# A nanobody against a nuclear transport factor 2 family protein

A tryptophan, set in a helix among other aromatic and aliphatic side chains, is the landmark of this site on a nuclear transport factor 2 family protein from Azospirillum. Charged residues and a loop rich in proline lie nearby.

Target sequence: MTLPSPVLAYIDADGRNDGVALIDAFAPDAAVKDEGRTHVGQKAIGAWWRAAKAKYQHVIEPLESTEDGRTTRVLVNVTGQFPGTPARMVFAFRVEDSRIAGLEITP

Starting nanobody: QVQLVESGGALVQPGGSLRLSCAASGFTVGRYNMRWYRQAPGKEREWVAGIKSYTGRTKYEDSVKGRFTISRDDARNTVYLQMNSLKPEDTAVYYCAKETFSFSFGYSVYWGQGTQVTVSS

Computed backbone of the complex, before any changes:
Amino acid sequence: MTLPSPVLAYIDADGRNDGVALIDAFAPDAAVKDEGRTHVGQKAIGAWWRAAKAKYQHVIEPLESTEDGRTTRVLVNVTGQFPGTPARMVFAFRVEDSRIAGLEITP
Amino acid sequence: QVQLVESGGALVQPGGSLRLSCAASGFTVGRYNMRWYRQAPGKEREWVAGIKSYTGRTKYEDSVKGRFTISRDDARNTVYLQMNSLKPEDTAVYYCAKETFSFSFGYSVYWGQGTQVTVSS
């Protein structure tokens, strides 16, 4: 499957547990929406991601993707330290100027 | 809003069969791990069977393996439990469950109200 550069950067950084690279994939004013919680800006996004990694030690595996305008929707298998693992989730990336401007995570 | 409604529970003789239904609304069953649990009087609720989101892979508790089949009908947004070769020890209230996970809110389970299965002569 072919994914936009910043989306690949996110997935690769997540897999390497590299928070600096992960944050750099986002635009400075980007937002992550995760089940009704919204994290705005690189600092908040980094905090969200690091907290999630610390708590769940999760691994993401992209399964398939679709494009809808500026949004790339990636079906992701999430394995981690939680009772219902693995979980299937959709990561909807909005890409602007070669950076992630928004990410919405839903089941 | 999320709802799970179980049906199909009945009184049945040993060796008989039943099919339980779990009709879901407010979400798409294929996008979530769905499970059946049961609870006999005076006992802890126990897992019976599960069907995984996306792949549809199934898993079963050892005592029901080969006798029970969990399945999913995406068009009807319904999960089923086909129970064959029923035994008195299968007597319980059967619950449908939806598993949910998010990075912000963690793991949770939504339960239905349950349907009574009684296996007796």

All structures and outcomes here are computed, and none has been checked by experiment. Residues are numbered sequentially along each chain, not by an antibody scheme.

In the starting model, the binder's CDR3 sets F103 against that tryptophan, W48, and against target A52, H58, V78, M89, F91 and I105. Binder F101 meets target Y56, F82, A87 and M89, while CDR1 and CDR2 reach target G84, P86, R88 and P107. Every swap is made in the binder and judged against the baseline, the best design so far.

## Design 1: S104K and Y107D

With S104K and Y107D, predicted affinity falls far below the baseline. Binder S104 hydrogen-bonds to target D34 and rests against R37, while binder Y107 lies on target P83 and G84. The variant cannot be placed reliably. Lysine may be too long for the serine's niche, and aspartate lacks tyrosine's flat face, but their effects cannot be separated. Neither is kept.

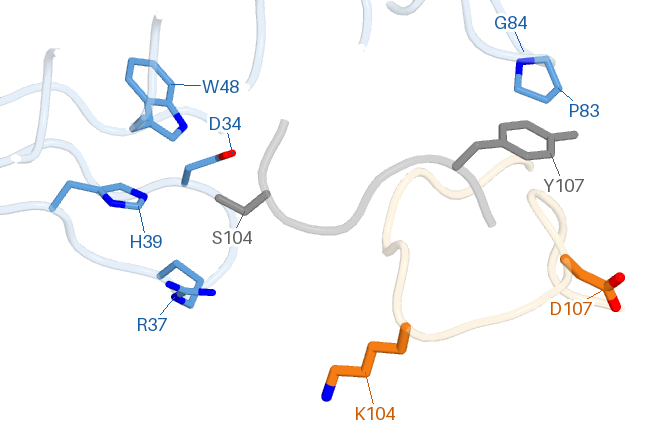
S104K and Y107D laid onto the earlier pose, with old side chains gray, new ones orange, and target residues including D34, R37, P83 and G84 blue. Each close-up shows one of several predicted models, with close polar atoms joined by dashes; only those that persist from model to model count as bonds in the text.

## Design 2: N33L and K52W

Relative to the baseline, N33L and K52W make the predicted interaction stronger. Binder N33 gives up hydrogen bonds to the target backbone at G84 and P86, and leucine only grazes G84. Binder K52 rests on target P86, whereas tryptophan merely brushes P86 and R88. Elsewhere, binder S104 gains a hydrogen bond to target H39. The sparser local contacts do not explain the improvement. Both swaps enter the baseline.

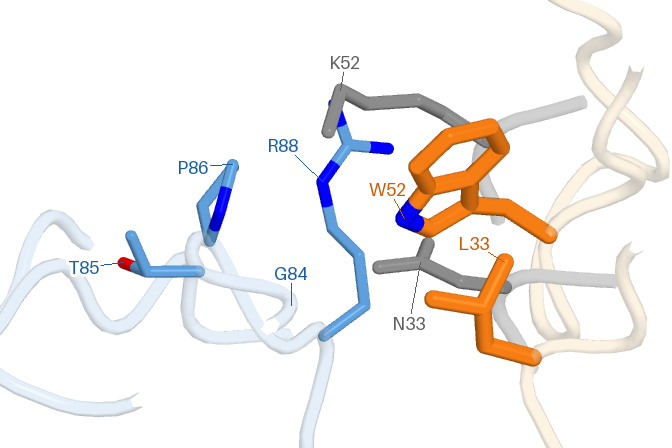
N33L and K52W beside target G84, T85, P86 and R88.

## Design 3: Y32D

The Y32D variant is predicted to bind worse. In CDR1, tyrosine lies against target P107, which aspartate scarcely reaches, and the bond from binder S104 to target H39 also disappears. Aromatic rings pair well with proline, so a small, charged replacement probably sacrifices useful nonpolar contact. Y32 stays.

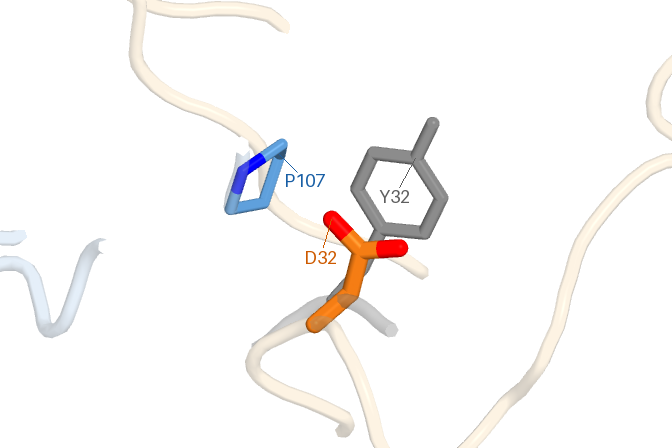
Y32D beside target P107.

## Design 4: S102E

After S102E, predicted affinity remains about that of the baseline. Like serine, glutamate sits against target E35, but it brings like charges together, and binder F105 loses its contact with E35. A flexible side chain may soften the repulsion, although the contacts do not show why there is so little cost. The swap is not adopted.

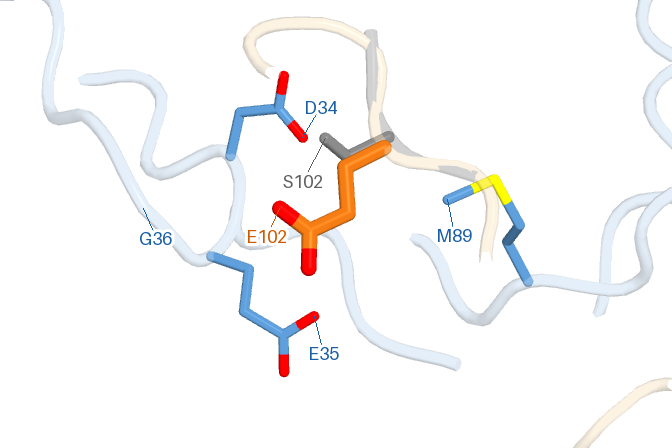
S102E near target D34, E35, G36 and M89.

## Design 5: S53F and S102I

Together, S53F and S102I make the modelled interaction far weaker. In the baseline, binder S53 lightly touches target R88 and P107, and binder S102 meets target E35. No dependable pose emerges for the variant. Both swaps put hydrophobic bulk in place of a small polar group, and either could disturb its loop. The baseline is unchanged.

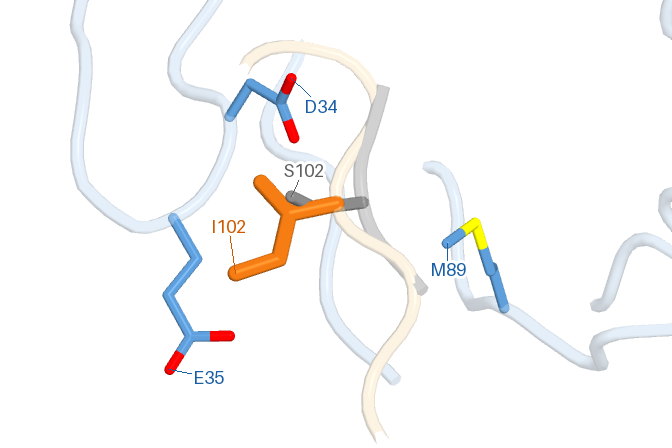
S102I near target D34, E35 and M89.

## Design 6: F101L and Y107V

For the F101L and Y107V variant, predicted binding is worse. Leucine keeps the phenylalanine's contacts with target Y56, F82 and M89 but loses A87. Valine only skims target Y56, F82 and P83, where tyrosine rests on P83. Each swap trades a ring for a smaller side chain, so thinner packing is a plausible cause. Both are dropped.

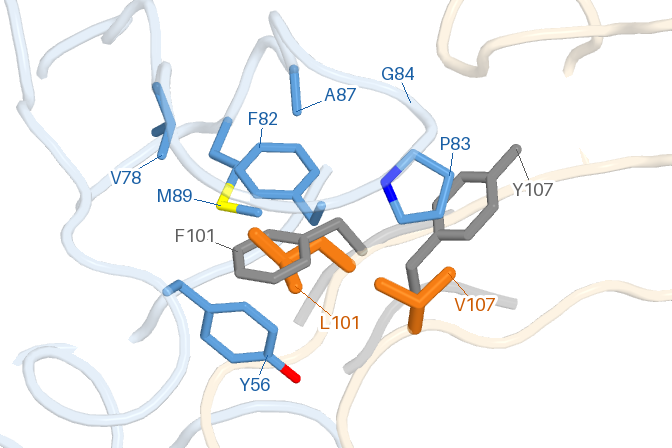
F101L and Y107V among target Y56, F82, P83, A87 and M89.

## Design 7: S53F

With S53F alone, predicted affinity diminishes. The binder's serine sits at the fringe of target R88 and P107, and phenylalanine leaves the pose uncertain. A residue with little contact may still need to be small to preserve the shape of CDR2. The larger loss in design 5 suggests that S102I adds a penalty there. S53 is retained.

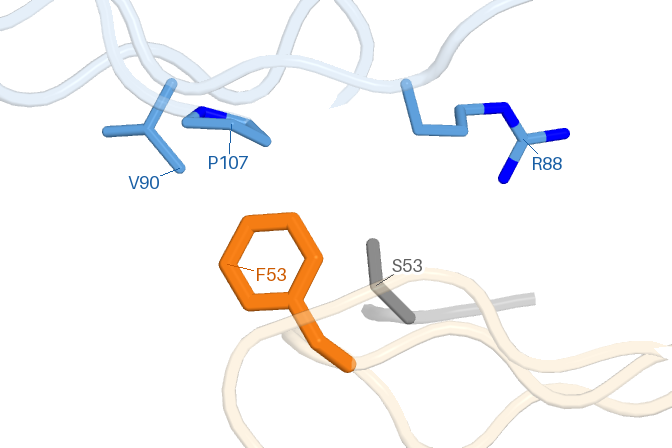
S53F near target R88, V90 and P107.

## Design 8: E99D

Compared with the baseline, E99D weakens the predicted interaction. Binder E99 only just reaches target G84, and the shorter aspartate has no lasting target contact. So faint a contact hardly explains the result; with charge conserved, the glutamate's length may help support CDR3. E99 stays.

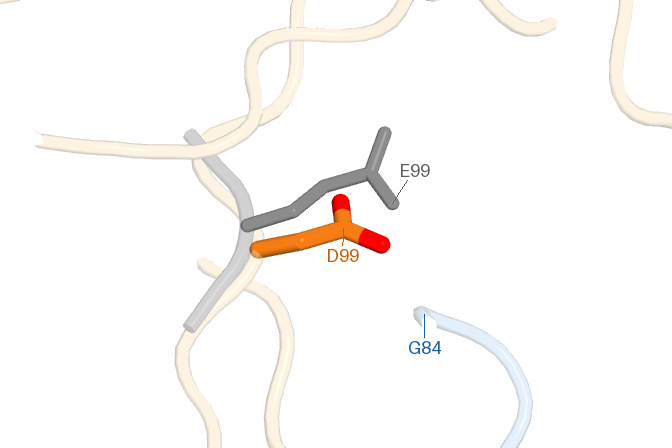
E99D near target G84.

## Design 9: S102N and F105G

The variant carrying S102N and F105G is predicted to bind better. Asparagine exchanges the serine's packing against target E35 for light touches on D34, E35, Y56 and M89. Glycine gives up the phenylalanine's contacts with target E35 and R37.

The gains appear elsewhere. Binder S104 settles against target D34 and hydrogen-bonds to target W48, and binder R57 no longer sits close to the like charge of target R88. Glycine may let CDR3 seat more comfortably, but neither swap is tested alone. Both join the baseline.

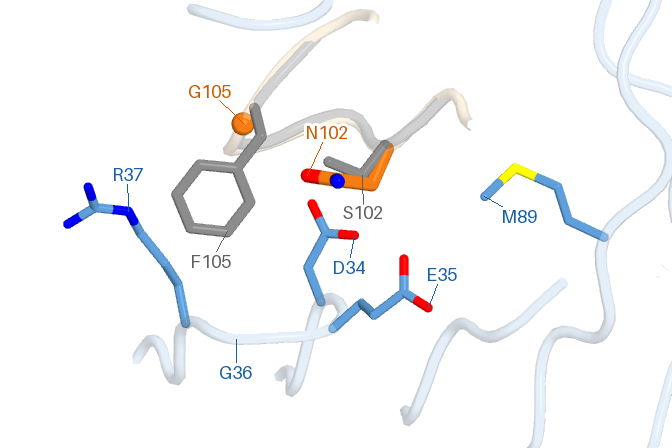
S102N and F105G beside target D34, E35, R37 and M89.

## Design 10: L33N and W52K

With L33N and W52K, which restore the starting residues, predicted affinity drops sharply. In the current baseline, binder L33 rests on target G84, and binder W52 hydrogen-bonds to the target backbone at G84 and P86. Asparagine and lysine bond to the backbone too, at G84 and T85 respectively. Binder N102 gains contact with target E35, but binder S104 loses its bond to target W48, and binder Y107 leaves target F82.

As in design 2, the larger, less polar pair is favored, perhaps because it covers this loop at a lower cost in shed water. L33 and W52 remain.

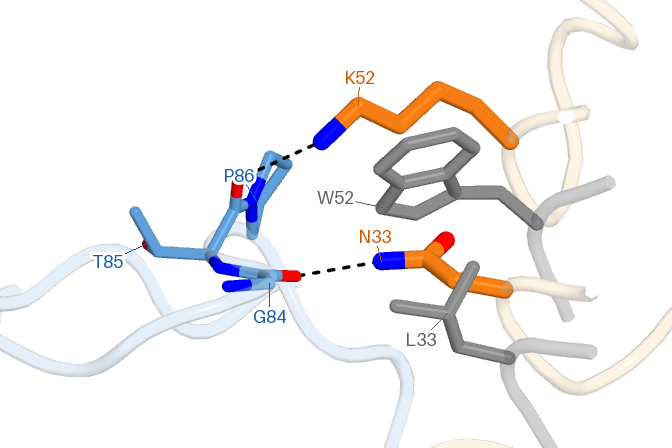
L33N and W52K beside target G84, T85 and P86.

## Design 11: R31V and F101Y

Against the baseline, R31V and F101Y make the computed interaction weaker. Valine, like arginine, lies against target P107. Tyrosine keeps the phenylalanine's partners and adds target V78. Binder W52 and N102 gain packing on target G84 and E35 respectively, while binder Y107 loses G84. These contacts do not account for the decline, though burying a hydroxyl among nonpolar groups could be costly. Neither swap is kept.

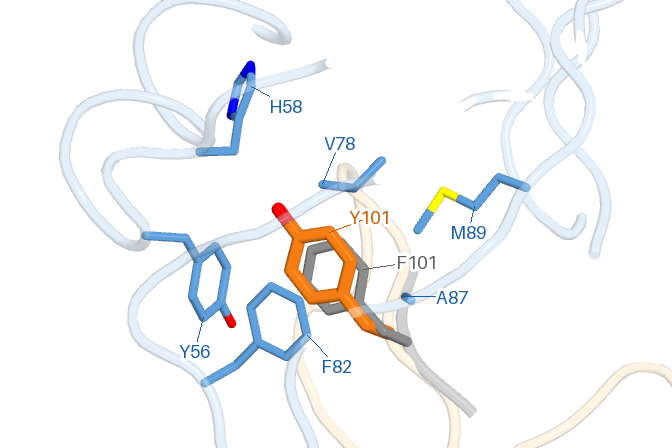
F101Y among target Y56, V78, F82, A87 and M89.

## Design 12: S53D and F101I

For the S53D and F101I variant, predicted binding is far worse. Baseline S53 grazes target R88, and baseline F101 fits among target Y56, F82, A87 and M89; the variant has no trustworthy pose. Branched isoleucine may fill the ring's space poorly, or aspartate may unsettle CDR2. Both are discarded.

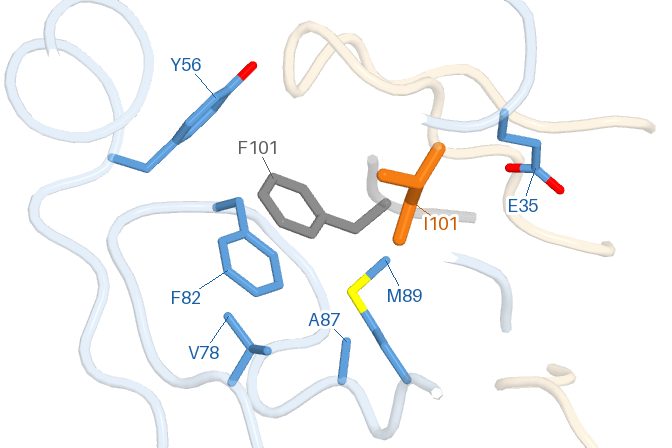
F101I laid onto the earlier pose, among target Y56, F82, A87 and M89.

## Design 13: F101Y and N102I

With F101Y and N102I, predicted affinity is reduced. Tyrosine again adds target V78, and isoleucine presses on target E35, which asparagine only brushes. However, binder F103 loses target V78 and its backbone hydrogen bond with target D34, and binder Y54 loses target L75. The new contacts may come at the expense of the neighboring ring's fit. The baseline stands.

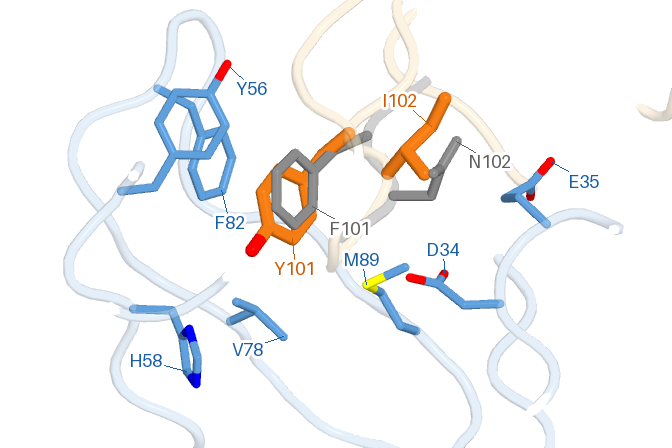
F101Y and N102I near target D34, E35, Y56, V78 and F82.

## Design 14: R57D

Relative to the baseline, R57D strengthens the predicted interaction. The CDR2 arginine has no stable target contact, whereas aspartate forms a salt bridge with target R88, and binder T55 gains a hydrogen bond to the same residue. Binder S104 loses its bond to target W48, and binder Y107 loses target F82 and G84. Complementing the charge of R88 apparently outweighs those losses. D57 is carried forward.

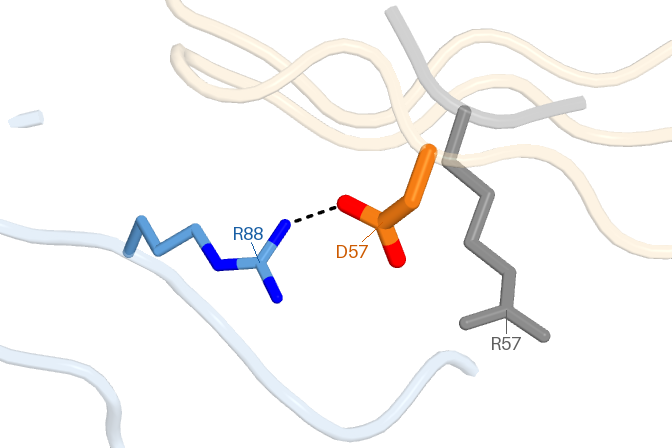
R57D beside target R88.

## Design 15: R35L and S104Y

The R35L and S104Y variant is expected to bind far worse. Binder R35 only skirts target P83 and G84, but binder S104 holds target D34 through backbone and side-chain hydrogen bonds. The variant finds no reliable placement. As in design 1, a large residue may not fit the serine's niche, though in both cases a second swap could be responsible. Neither is adopted.

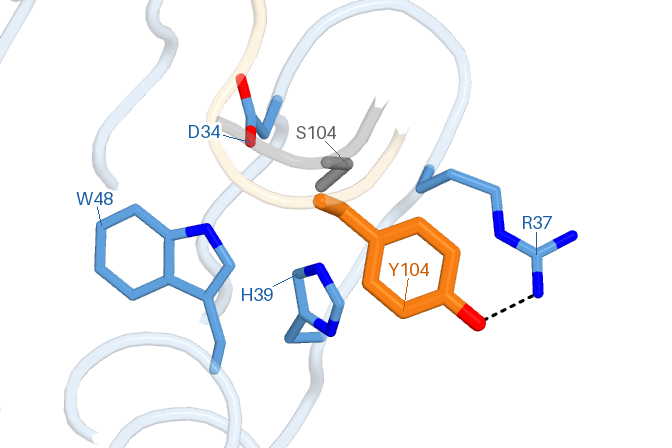
S104Y near target D34, R37, H39 and W48.

## Design 16: R35H and D57W

With R35H and D57W, predicted affinity is greatly diminished. The pose is too uncertain to assign contacts, but tryptophan cannot reproduce the salt bridge from binder D57 to target R88. Binder R35 may also matter more than its faint contact with target P83 and G84 suggests. Both swaps are rejected.

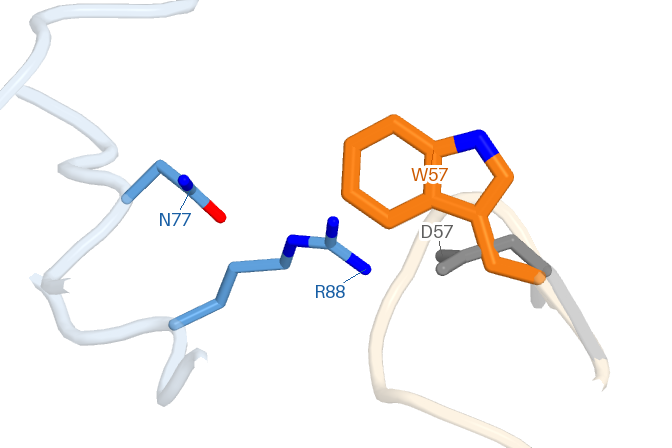
D57W laid onto the earlier pose, near target N77 and R88.

## The resulting nanobody

The best overall is design 14, which carries N33L, K52W, R57D, S102N and F105G. Its interface is modelled with confidence, and it is predicted to bind far better than the starting nanobody.

Final sequence: QVQLVESGGALVQPGGSLRLSCAASGFTVGRYLMRWYRQAPGKEREWVAGIWSYTGDTKYEDSVKGRFTISRDDARNTVYLQMNSLKPEDTAVYYCAKETFNFSGGYSVYWGQGTQVTVSS

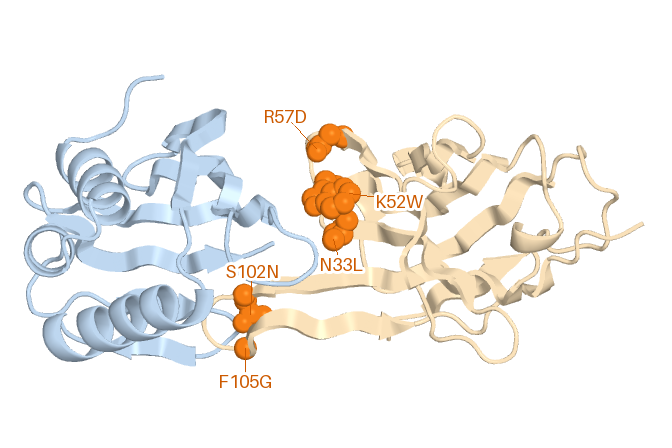
The whole final complex, with the target pale blue, the binder pale orange, and side chains that differ from the start as orange spheres.

## What this target wants from a binder

The predictions favor a CDR3 that presents phenylalanines to the target's hydrophobic patch. Binder F103 lies against target W48 and its neighbors, although it is never swapped and its importance is inferred from contacts. Binder F101 covers target Y56, F82, A87 and M89, and every design replacing it fares worse, always alongside another swap. Nearby, the models favor a small hydrogen-bonding S104 facing target D34, and the pairing of N102, which bonds to target E35, with glycine at binder position 105.

In the other loops, they favor binder L33 and W52 together over target G84 to P86, an aromatic Y32 against target P107, and an acidic residue at binder position 57 opposite target R88, which binder Y54 and T55 also contact.

The predictions argue against phenylalanine at binder position 53, aspartate at 32 and shortening E99. Less directly, the paired swaps warn against bulk at binder position 104, isoleucine at 102, and replacing R35 or Y107.